# Mutating an antibody Fv against a Sutterella protein

The target is the transposase IS200-like domain-containing protein from Sutterella.

Target (residues cited without a prefix): MKDYDKRRHSVTKLCVHLVFTTKYRRKVMTPNILEEVRSLLTETAEKMGCTPMEVNGEADHVHVLLAFPPSLSVSSIVNALKTVSSRMIRSKYPNILHGGRTGLFWSRSYFAATAGGVTLDVLKQYVENQGTD

Starting Fv (heavy chain H:, light chain L:, each numbered sequentially): VH: EVQLQESGPSLVKPSQTLSLTCSVTGDLVINEEESWIRKFPGNKLEYMGYIFLFKSTYYHPSLKSRISITRDTSKNQYYLQLNSVTTEDTATYYCASFYPEVWGAGTTVTVSS VL: DIVLTQSPATLSVTPGDSVSLSCRASQSIRRSLHWYQQKSHESPRLLIKYRRPDESGIPSRFSGSGSGTDFTLSINSVETEDFGMYFCQQSYRHNYTFGGGTKLEIK

Predicted structure:
């Protein structure tokens, strides 16, 4: 049994705004590390078949605005983004988590909100202004 | 420390299925992803497809009807199957991983009767 | 279908020269463009992912720039080890394609 209608496969205007916060809001992302995290999130989103529209952040959080196909759940997208970015950053910077390797890089919770129309335009501008000011 | 090695036949007859194996030694940071790329005579590269987290897959549109990329994590192996090959499938086939980035040495496959 | 057009097809230079290799996309791919080097009898090597070196082993003489449709790989003071093929590759929305390549050769 196929779970997907071919008509749903052709619908492509699903957008989500995600916010990931570092565990305990630790300010662990220096400008160089933040840029690496932005690149990892962008690449991971693209490999999942998403279009990352904006990826910005600060030392303790990132905002991701992306379009995604209706065949993907937000939870699978979030899990891929967190898994790749956290594992790669912890591998390259083994001391980034204050004295230990067993803690989490990202908080387990995250913010997610769907977006569209005028709301999407406002969110795009907001995310574009993060981390650049 | 991470190494990828392609294995499989060097000669395949037209209309048969090309089956290649990519074996991984060492520790990948992300062990759920792998790509296949081929280089044709004349130095043209084609990104054939990849497998990624949550069994997400992508195949080049020109190959979509006859390609399959799968994995066996218990063996640290990834597999390429390309059905119904023609002489235009003659190429050097590479497997690659990107977390971290590592390429195999490549295996040349000739499709000829 | 996103077509990447690389120019020139062949670039002949003397070691010590500085050069720029061009890659043009048939539509905007934002910043999702990467550069590979391939020498004879070797596997492709990623030099630049997006706009920065992918790993610390990449010489600083390599740099990438551009966005949208026009991208450039710059090599300051070419060394003899740099001769070979250079490919651009785009990753915009997973439908990956390669450019046709630029051959960098001596003289």
């Amino acid at each position: 049994m196929k779970d997907y209608d071919k008509r749903r496969h052709s619908v492509t205007k699903l957008c989500v705004h995600l916010v990931f916060t570092t565990k305990y809001r630790r300010k662990v992302m220096t400008p160089n590390i933040l840029e690496e995290v932005r690149s990892l999130l962008t690449e991971t989103a693209e490999k999942m078949g998403c279009t990352p529209m904006e990826v910005n952040g600060e030392a303790d959080h990132v905002h991701v605005l992306l379009a995604f196909p209706p065949s993907l759940s937000v939870s699978s997208i979030v899990n891929a983004l967190k898994t790749v970015s956290s594992r790669m950053i912890r591998s390259k910077y083994p001391n980034i988590l204050h004295g230990g390797r067993t803690g989490l890089f990202w908080s387990r919770s995250y913010f997610a909100a769907t977006a569209g129309g005028v709301t999407l335009d406002v969110l795009k501008q907001y995310v574009e202004n993060q981390g650049t000011d | 420390e991470v190494q990828l090695q392609e294995s499989g036949p060097s000669l395949v007859k037209p209309s048969q299925t090309l089956s290649l194996t990519c074996s991984v030694t060492g520790d990948l940071v992300i062990n759920e992803e792998e790509s296949w790329i081929r280089k044709f005579p004349g130095n043209k590269l084609e990104y054939m497809g990849y497998i990624f987290l949550f069994k997400s897959t992508y195949y080049h549109p020109s190959l979509k009807s006859r390609i399959s990329i799968t994995r066996d994590t218990s063996k640290n192996q990834y597999y390429l199957q390309l059905n119904s090959v023609t002489t235009e499938d003659t190429a050097t086939y590479y497997c690659a991983s990107f977390y971290p980035e590592v390429w195999g040495a490549g295996t040349t496959v000739t499709v000829s009767s | 279908d996103i077509v990447l057009t690389q120019s020139p097809a062949t670039l002949s230079v003397t070691p010590g020269d500085s050069v720029s290799l061009s890659c043009r996309a048939s539509q905007s791919i934002r910043r999702s463009l990467h550069w590979y080097q391939q020498k004879s009898h070797e596997s492709p090597r990623l030099l630049i992912k997006y706009r920065r070196p992918d790993e610390s082993g990449i010489p600083s003489r390599f740099s990438g720039s551009g966005s949208g449709t026009d991208f450039t790989l710059s090599i300051n003071s070419v060394e003899t080890e740099d001769f070979g093929m250079y490919f651009c590759q785009q990753s915009y929305r997973h439908n990956y394609t390669f450019g046709g390549g630029t051959k960098l050769e001596i003289k």

Every structure and outcome here is a computed prediction, not a measurement.

## Step 1

H:S56 in CDR-H2 grazes K47, and L:Y96 in CDR-L3 rests against it. How do H:S56G and L:Y96H alter the interaction?

The predicted interaction is greatly diminished, and no reliable pose emerges. Thinner packing around K47 may be responsible.

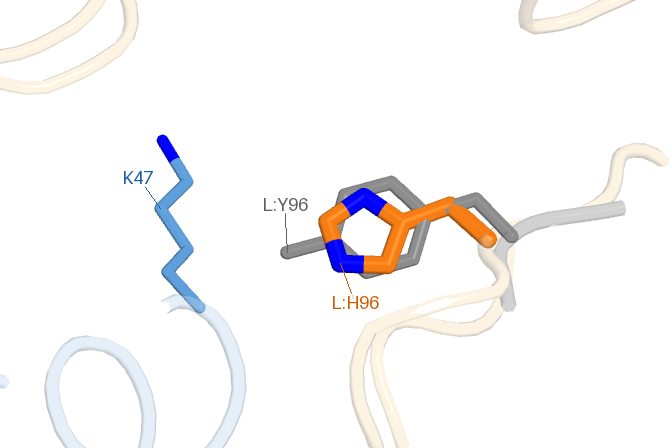
L:Y96H near K47, overlaid on the earlier pose, with the old side chain gray, the new one orange and the target blue. These views use one predicted model apiece and draw its polar contacts as dashes; only those that persist from model to model count as bonds in the text.

## Step 2

H:F98 in CDR-H3 brushes K47, while L:R93 in CDR-L3 skims E46, C50 and T51. What is the effect of H:F98L with L:R93I?

Strongly negative, by prediction. The binder cannot be placed reliably, and such faint original contacts do not explain why.

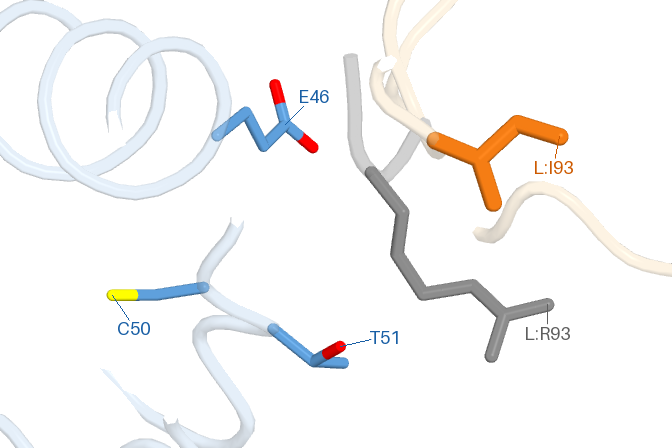
L:R93I near E46, C50 and T51, overlaid on the earlier pose.

## Step 3

L:Y50 in CDR-L2 lies against S39, T42 and E43, hydrogen bonding to E46 and the E43 backbone. Is binding tighter or looser after L:Y50F, paired with H:F98L beside K47?

Predicted binding is much looser, with no dependable pose. Losing the tyrosine hydroxyl could matter, but H:F98L also accompanies the previous loss.

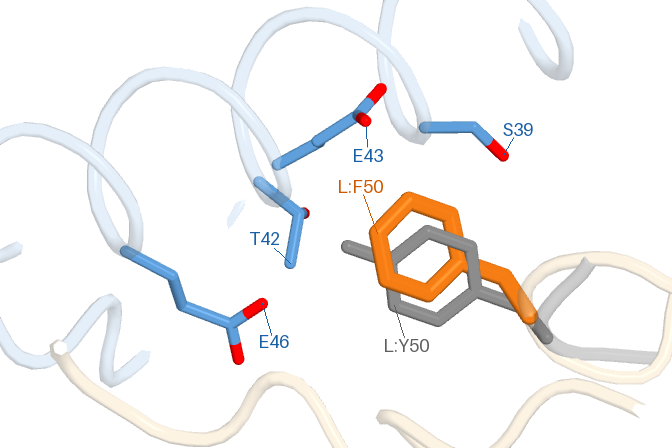
L:Y50F near S39, T42, E43 and E46, overlaid on the earlier pose.

## Step 4

In CDR-H3, H:F98 grazes K47, while H:Y99 contacts L40, E43, V84 and M88 and hydrogen bonds to E43. Would binding suffer with H:F98E and H:Y99W?

No, it is predicted to hold about steady, and the starting design remains the incumbent. H:E98 forms a salt bridge with K47 but approaches the like-charged E43. H:W99 covers K47, V84 and M88 without bonding to E43. Gains and losses plausibly cancel.

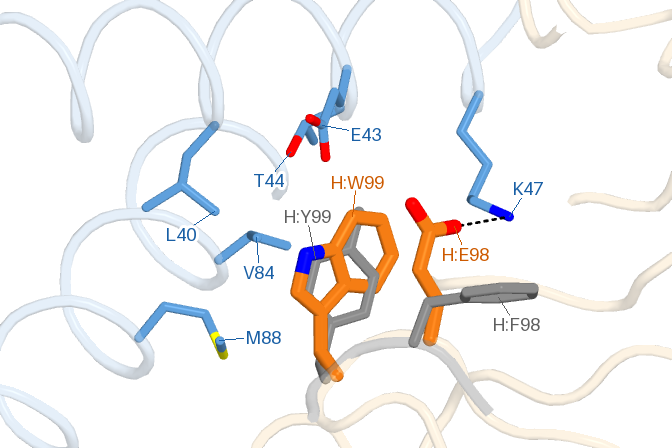
H:F98E and H:Y99W among L40, E43, K47, V84 and M88.

## Step 5

L:S32 in CDR-L1 hydrogen bonds to E46, and L:H94 in CDR-L3 sits against G49. Are L:S32R and L:H94Q expected to enhance or reduce affinity?

They are expected to enhance it, and both join the incumbent. L:R32 makes a salt bridge with E46, while L:Q94 bonds to that residue's backbone. CDR-H2 gains packing on M48 and S76, although H:V29 loses some packing and H:E33 its salt bridge with K47. Charge pairing at E46 is a likely benefit, but neither mutation is tested alone.

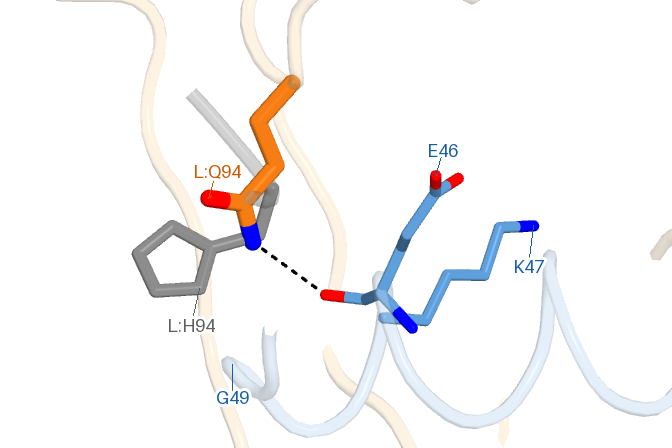
L:H94Q beside E46, K47 and G49.

## Step 6

H:F52 in CDR-H2 covers T44, K47 and M48, and H:F98 lightly touches K47 and M88. How do H:F52L and H:F98Y change the interaction?

The modelled interaction is diminished. H:Y98 packs against K47, but H:L52 no longer reaches T44, and H:F54 and H:S56 leave M48. Looser CDR-H2 packing may outweigh the gains, which include a restored salt bridge from H:E33 to K47.

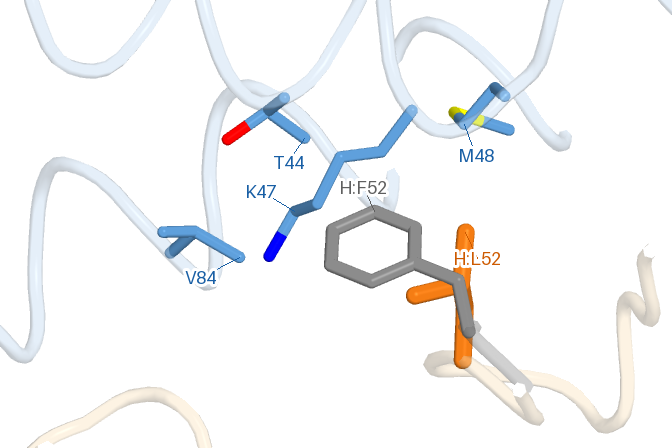
H:F52L among T44, K47, M48 and V84.

## Step 7

H:N31 in CDR-H1 has no lasting target contact, while H:S56 rests on M48. What effect do H:N31D and H:S56I have on binding?

The predicted effect is positive, and both are carried forward. H:D31 still lacks a steady contact, and H:I56 stays on M48. H:V29 regains M88 and S91, and H:E33 pairs with K47, though L:Q94 loses its backbone bond. Nonpolar isoleucine probably suits methionine better than serine does, but H:D31 could help indirectly.

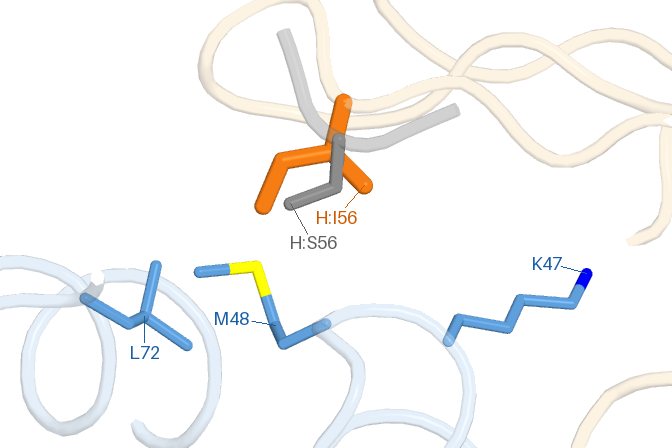
H:S56I near K47, M48 and L72.

## Step 8

In CDR-H2, H:Y50 lies along K47 and hydrogen bonds to its backbone, while H:F54 contacts M48, S76 and N79. Tighter or looser after H:Y50L and H:F54L?

Far looser in the prediction, which yields no trustworthy pose. Leucine cannot supply the hydrogen bond or match either ring's surface, and both losses may count.

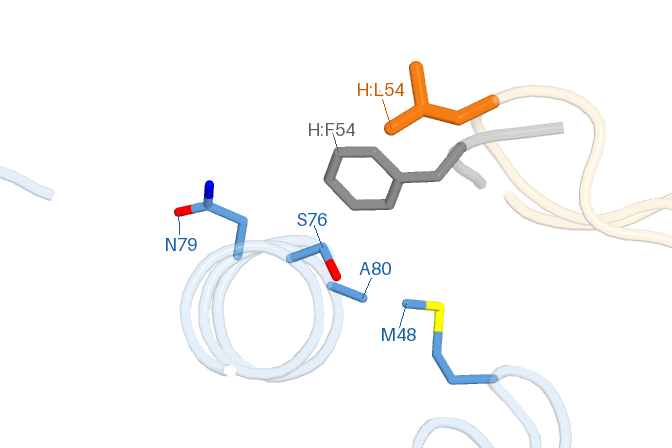
H:F54L near M48, S76, N79 and A80, overlaid on the earlier pose.

## Step 9

H:F98 only brushes K47, as L:S91 in CDR-L3 does E46. If H:F98Q and L:S91N were made, would binding suffer?

Yes, predicted binding suffers badly. H:Q98 hydrogen bonds to E43 and K47, and L:N91 to E43, but H:V29 leaves R87, M88 and S91. The added polar bonds apparently cannot repay the lost packing.

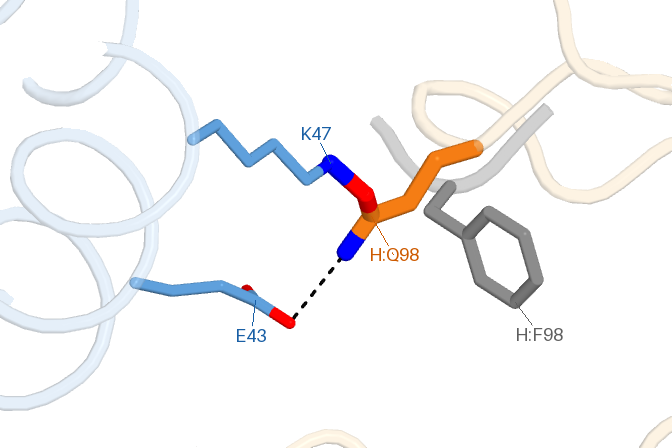
H:F98Q with E43 and K47.

## Step 10

H:I30 in CDR-H1 leans on V84 and R87. H:Y99 now contacts L40, K47, V84 and M88 and hydrogen bonds to E43. Should H:I30K with H:Y99F raise or lower affinity?

A large reduction is expected. H:F99 keeps the packing but loses the bond, and H:K30 puts a positive charge near R87. The pose shifts and H:V29 loses its contacts, possibly through that repulsion.

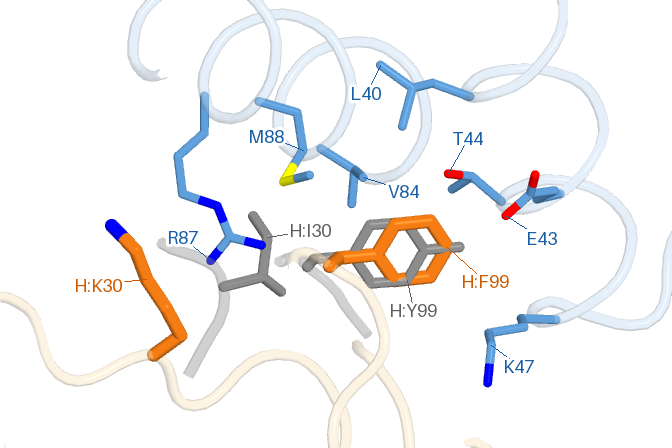
H:I30K and H:Y99F among L40, E43, K47, V84, R87 and M88.

## Step 11

H:L53 in CDR-H2 nestles against A80, T83 and V84, and L:S91 grazes E46. What do H:L53V and L:S91I do to the interaction?

They sharply diminish it in the model. H:V53 reaches only A80, H:F54 trades M48 and S76 for A80, and L:I91 finds no stable partner. Valine may be too short for this patch.

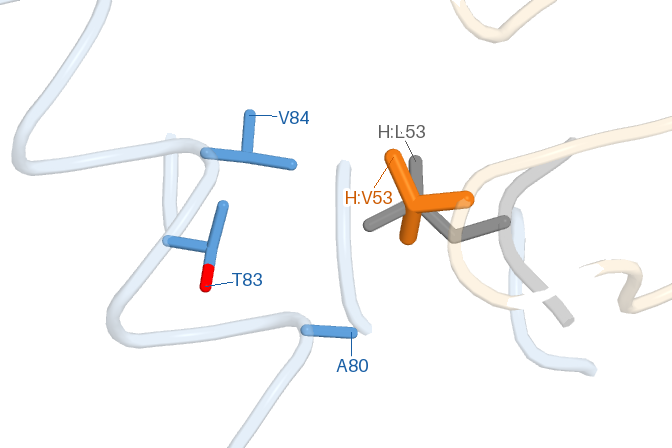
H:L53V beside A80, T83 and V84.

## Step 12

H:Y99 bonds to E43 amid its packing contacts, and L:R32 pairs with E46. What is the effect of H:Y99F with L:R32N?

Negative, as computed. H:F99 packs without bonding to E43, and L:N32 offers E46 a hydrogen bond in place of a salt bridge. Weaker engagement of these glutamates is a plausible cause.

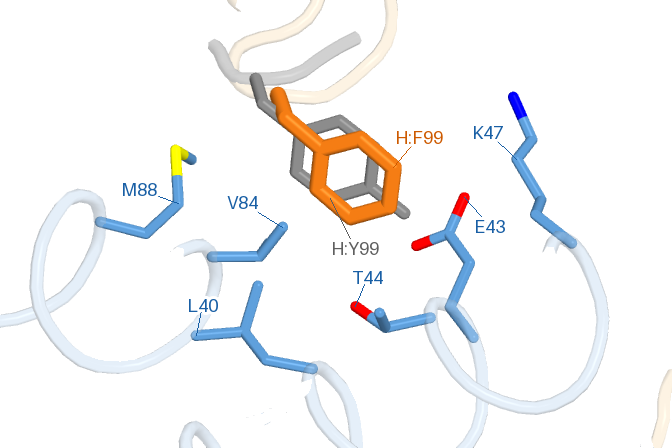
H:Y99F among L40, E43, K47, V84 and M88.

## Step 13

H:P100 in CDR-H3 rests on M88, and L:Y50 now rests on S39. Is binding tighter or looser with H:P100M and L:Y50R?

It is predicted to be much looser. L:R50 gains a salt bridge with E43, but H:M100 makes no steady contact, H:V29 leaves M88 and S91, and H:I30 leaves V84. The rigid proline may help hold CDR-H3 in a shape that supports this packing.

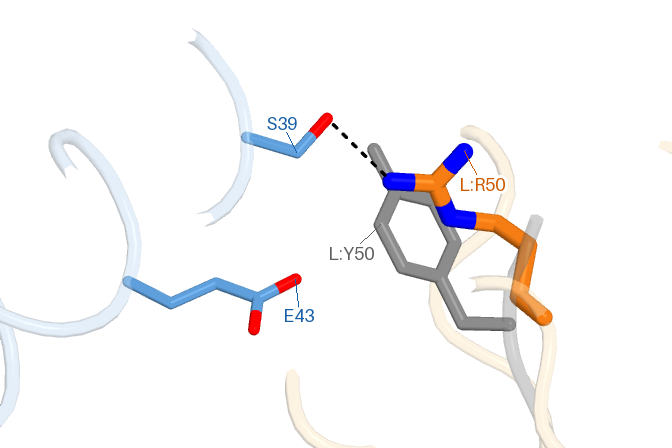
L:Y50R near S39 and E43, with the old binder overlaid on the new pose.

## Step 14

H:Y50 holds K47 through packing and a backbone hydrogen bond, whereas L:R51 in CDR-L2 has no consistent contact. Would H:Y50L and L:R51E hurt binding?

Yes, severely in the prediction, and no credible pose remains. The parallel with step 8 points toward H:Y50L, although it is never tried alone.

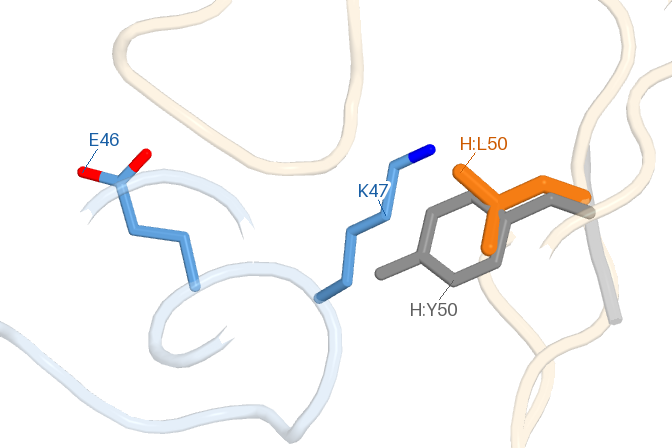
H:Y50L near E46 and K47, overlaid on the earlier pose.

## Step 15

H:L53 fits against A80, T83 and V84, while L:R93 skims E46 and T51. Are H:L53F and L:R93Y likely to enhance or reduce affinity?

They are expected to reduce it greatly, leaving the pose uncertain. Together with step 11, this suggests a site sized for leucine, though both steps carry another mutation.

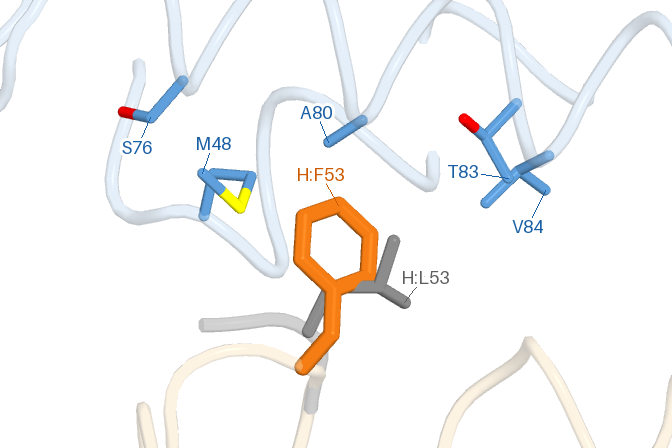
H:L53F near M48, S76, A80, T83 and V84, overlaid on the earlier pose.

## Step 16

H:V29 in CDR-H1 contacts R87, M88 and S91, and H:Y99 spans L40, E43, K47, V84 and M88. How do H:V29Y and H:Y99V affect the interaction?

The computed interaction is much diminished. H:Y29 has no lasting contact, H:V99 keeps only M88, and H:I30 and H:L53 lose V84. Tyrosine may be too bulky for the first site and valine too small for the second.

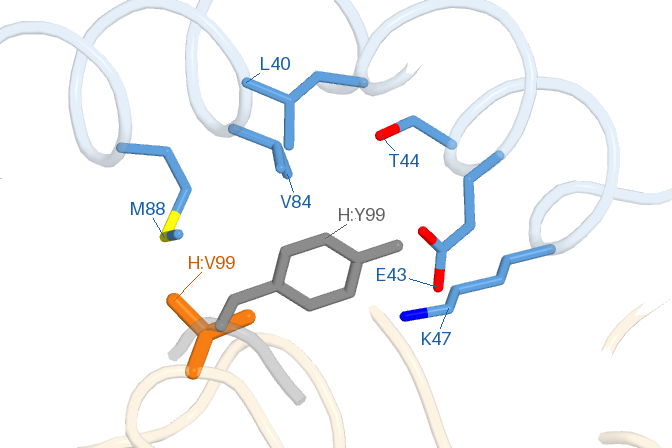
H:Y99V among L40, E43, K47, V84 and M88.

## Step 17

H:Y99 hydrogen bonds to E43 and, like L:Y96, lies against K47. What effect does H:Y99F have together with L:Y96D?

The predicted effect is strongly negative. L:D96 forms a salt bridge with K47, but H:F99 lacks the E43 bond, the pose shifts, and CDR-H1 loses contact with V84, M88 and S91. The new charge pair seems unable to offset these losses.

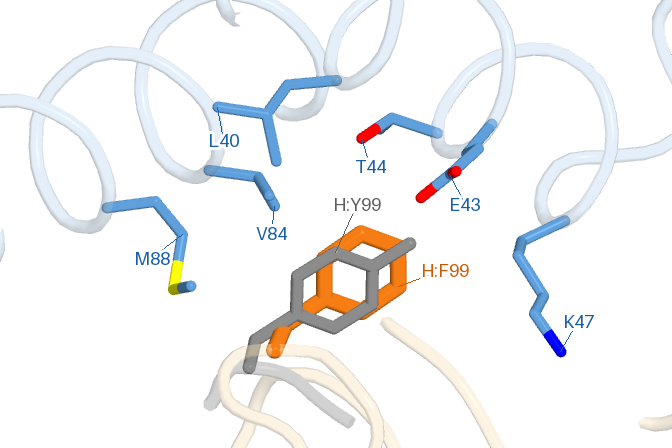
H:Y99F beside L40, E43, T44, K47, V84 and M88.

## The final design and what this target wants

The best design comes from step 7, carries L:S32R, L:H94Q, H:N31D and H:S56I, and is predicted to bind far better than the start: VH: EVQLQESGPSLVKPSQTLSLTCSVTGDLVIDEEESWIRKFPGNKLEYMGYIFLFKITYYHPSLKSRISITRDTSKNQYYLQLNSVTTEDTATYYCASFYPEVWGAGTTVTVSS VL: DIVLTQSPATLSVTPGDSVSLSCRASQSIRRRLHWYQQKSHESPRLLIKYRRPDESGIPSRFSGSGSGTDFTLSINSVETEDFGMYFCQQSYRQNYTFGGGTKLEIK

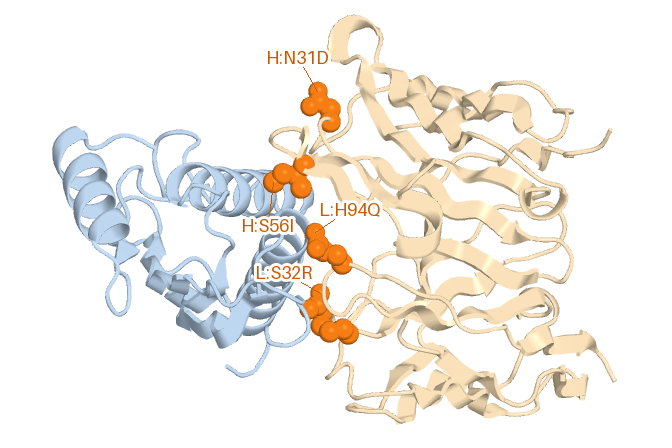
The final complex, with the target pale blue, the binder pale orange and side chains that differ from the start as orange spheres.

The predictions favor close nonpolar packing on the target's helices, though paired mutations make each position's preference an inference. Aliphatic H:V29, H:I30 and H:P100 cover the surface around V84, R87 and M88. H:L53 fits against A80, T83 and V84, while aromatic H:F52 and H:F54 join hydrophobic H:I56 around M48. A large aromatic suits the H:Y99 position: tyrosine also bonds to E43, and tryptophan is tolerated alongside H:F98E.

The charged patch favors complementary partners, with L:R32 for E46, framework L:K49 for E43 and H:E33 for K47. Tyrosines H:Y50 and L:Y96 flank K47, the former also bonding to its backbone.

The predictions disfavor shrinking the rings around K47 and M48, removing hydroxyls from contacting tyrosines, resizing H:L53 and placing a positive charge beside R87. They also disfavor new hydrogen bonds or salt bridges that come with a broad loss of packing around V84, R87 and M88.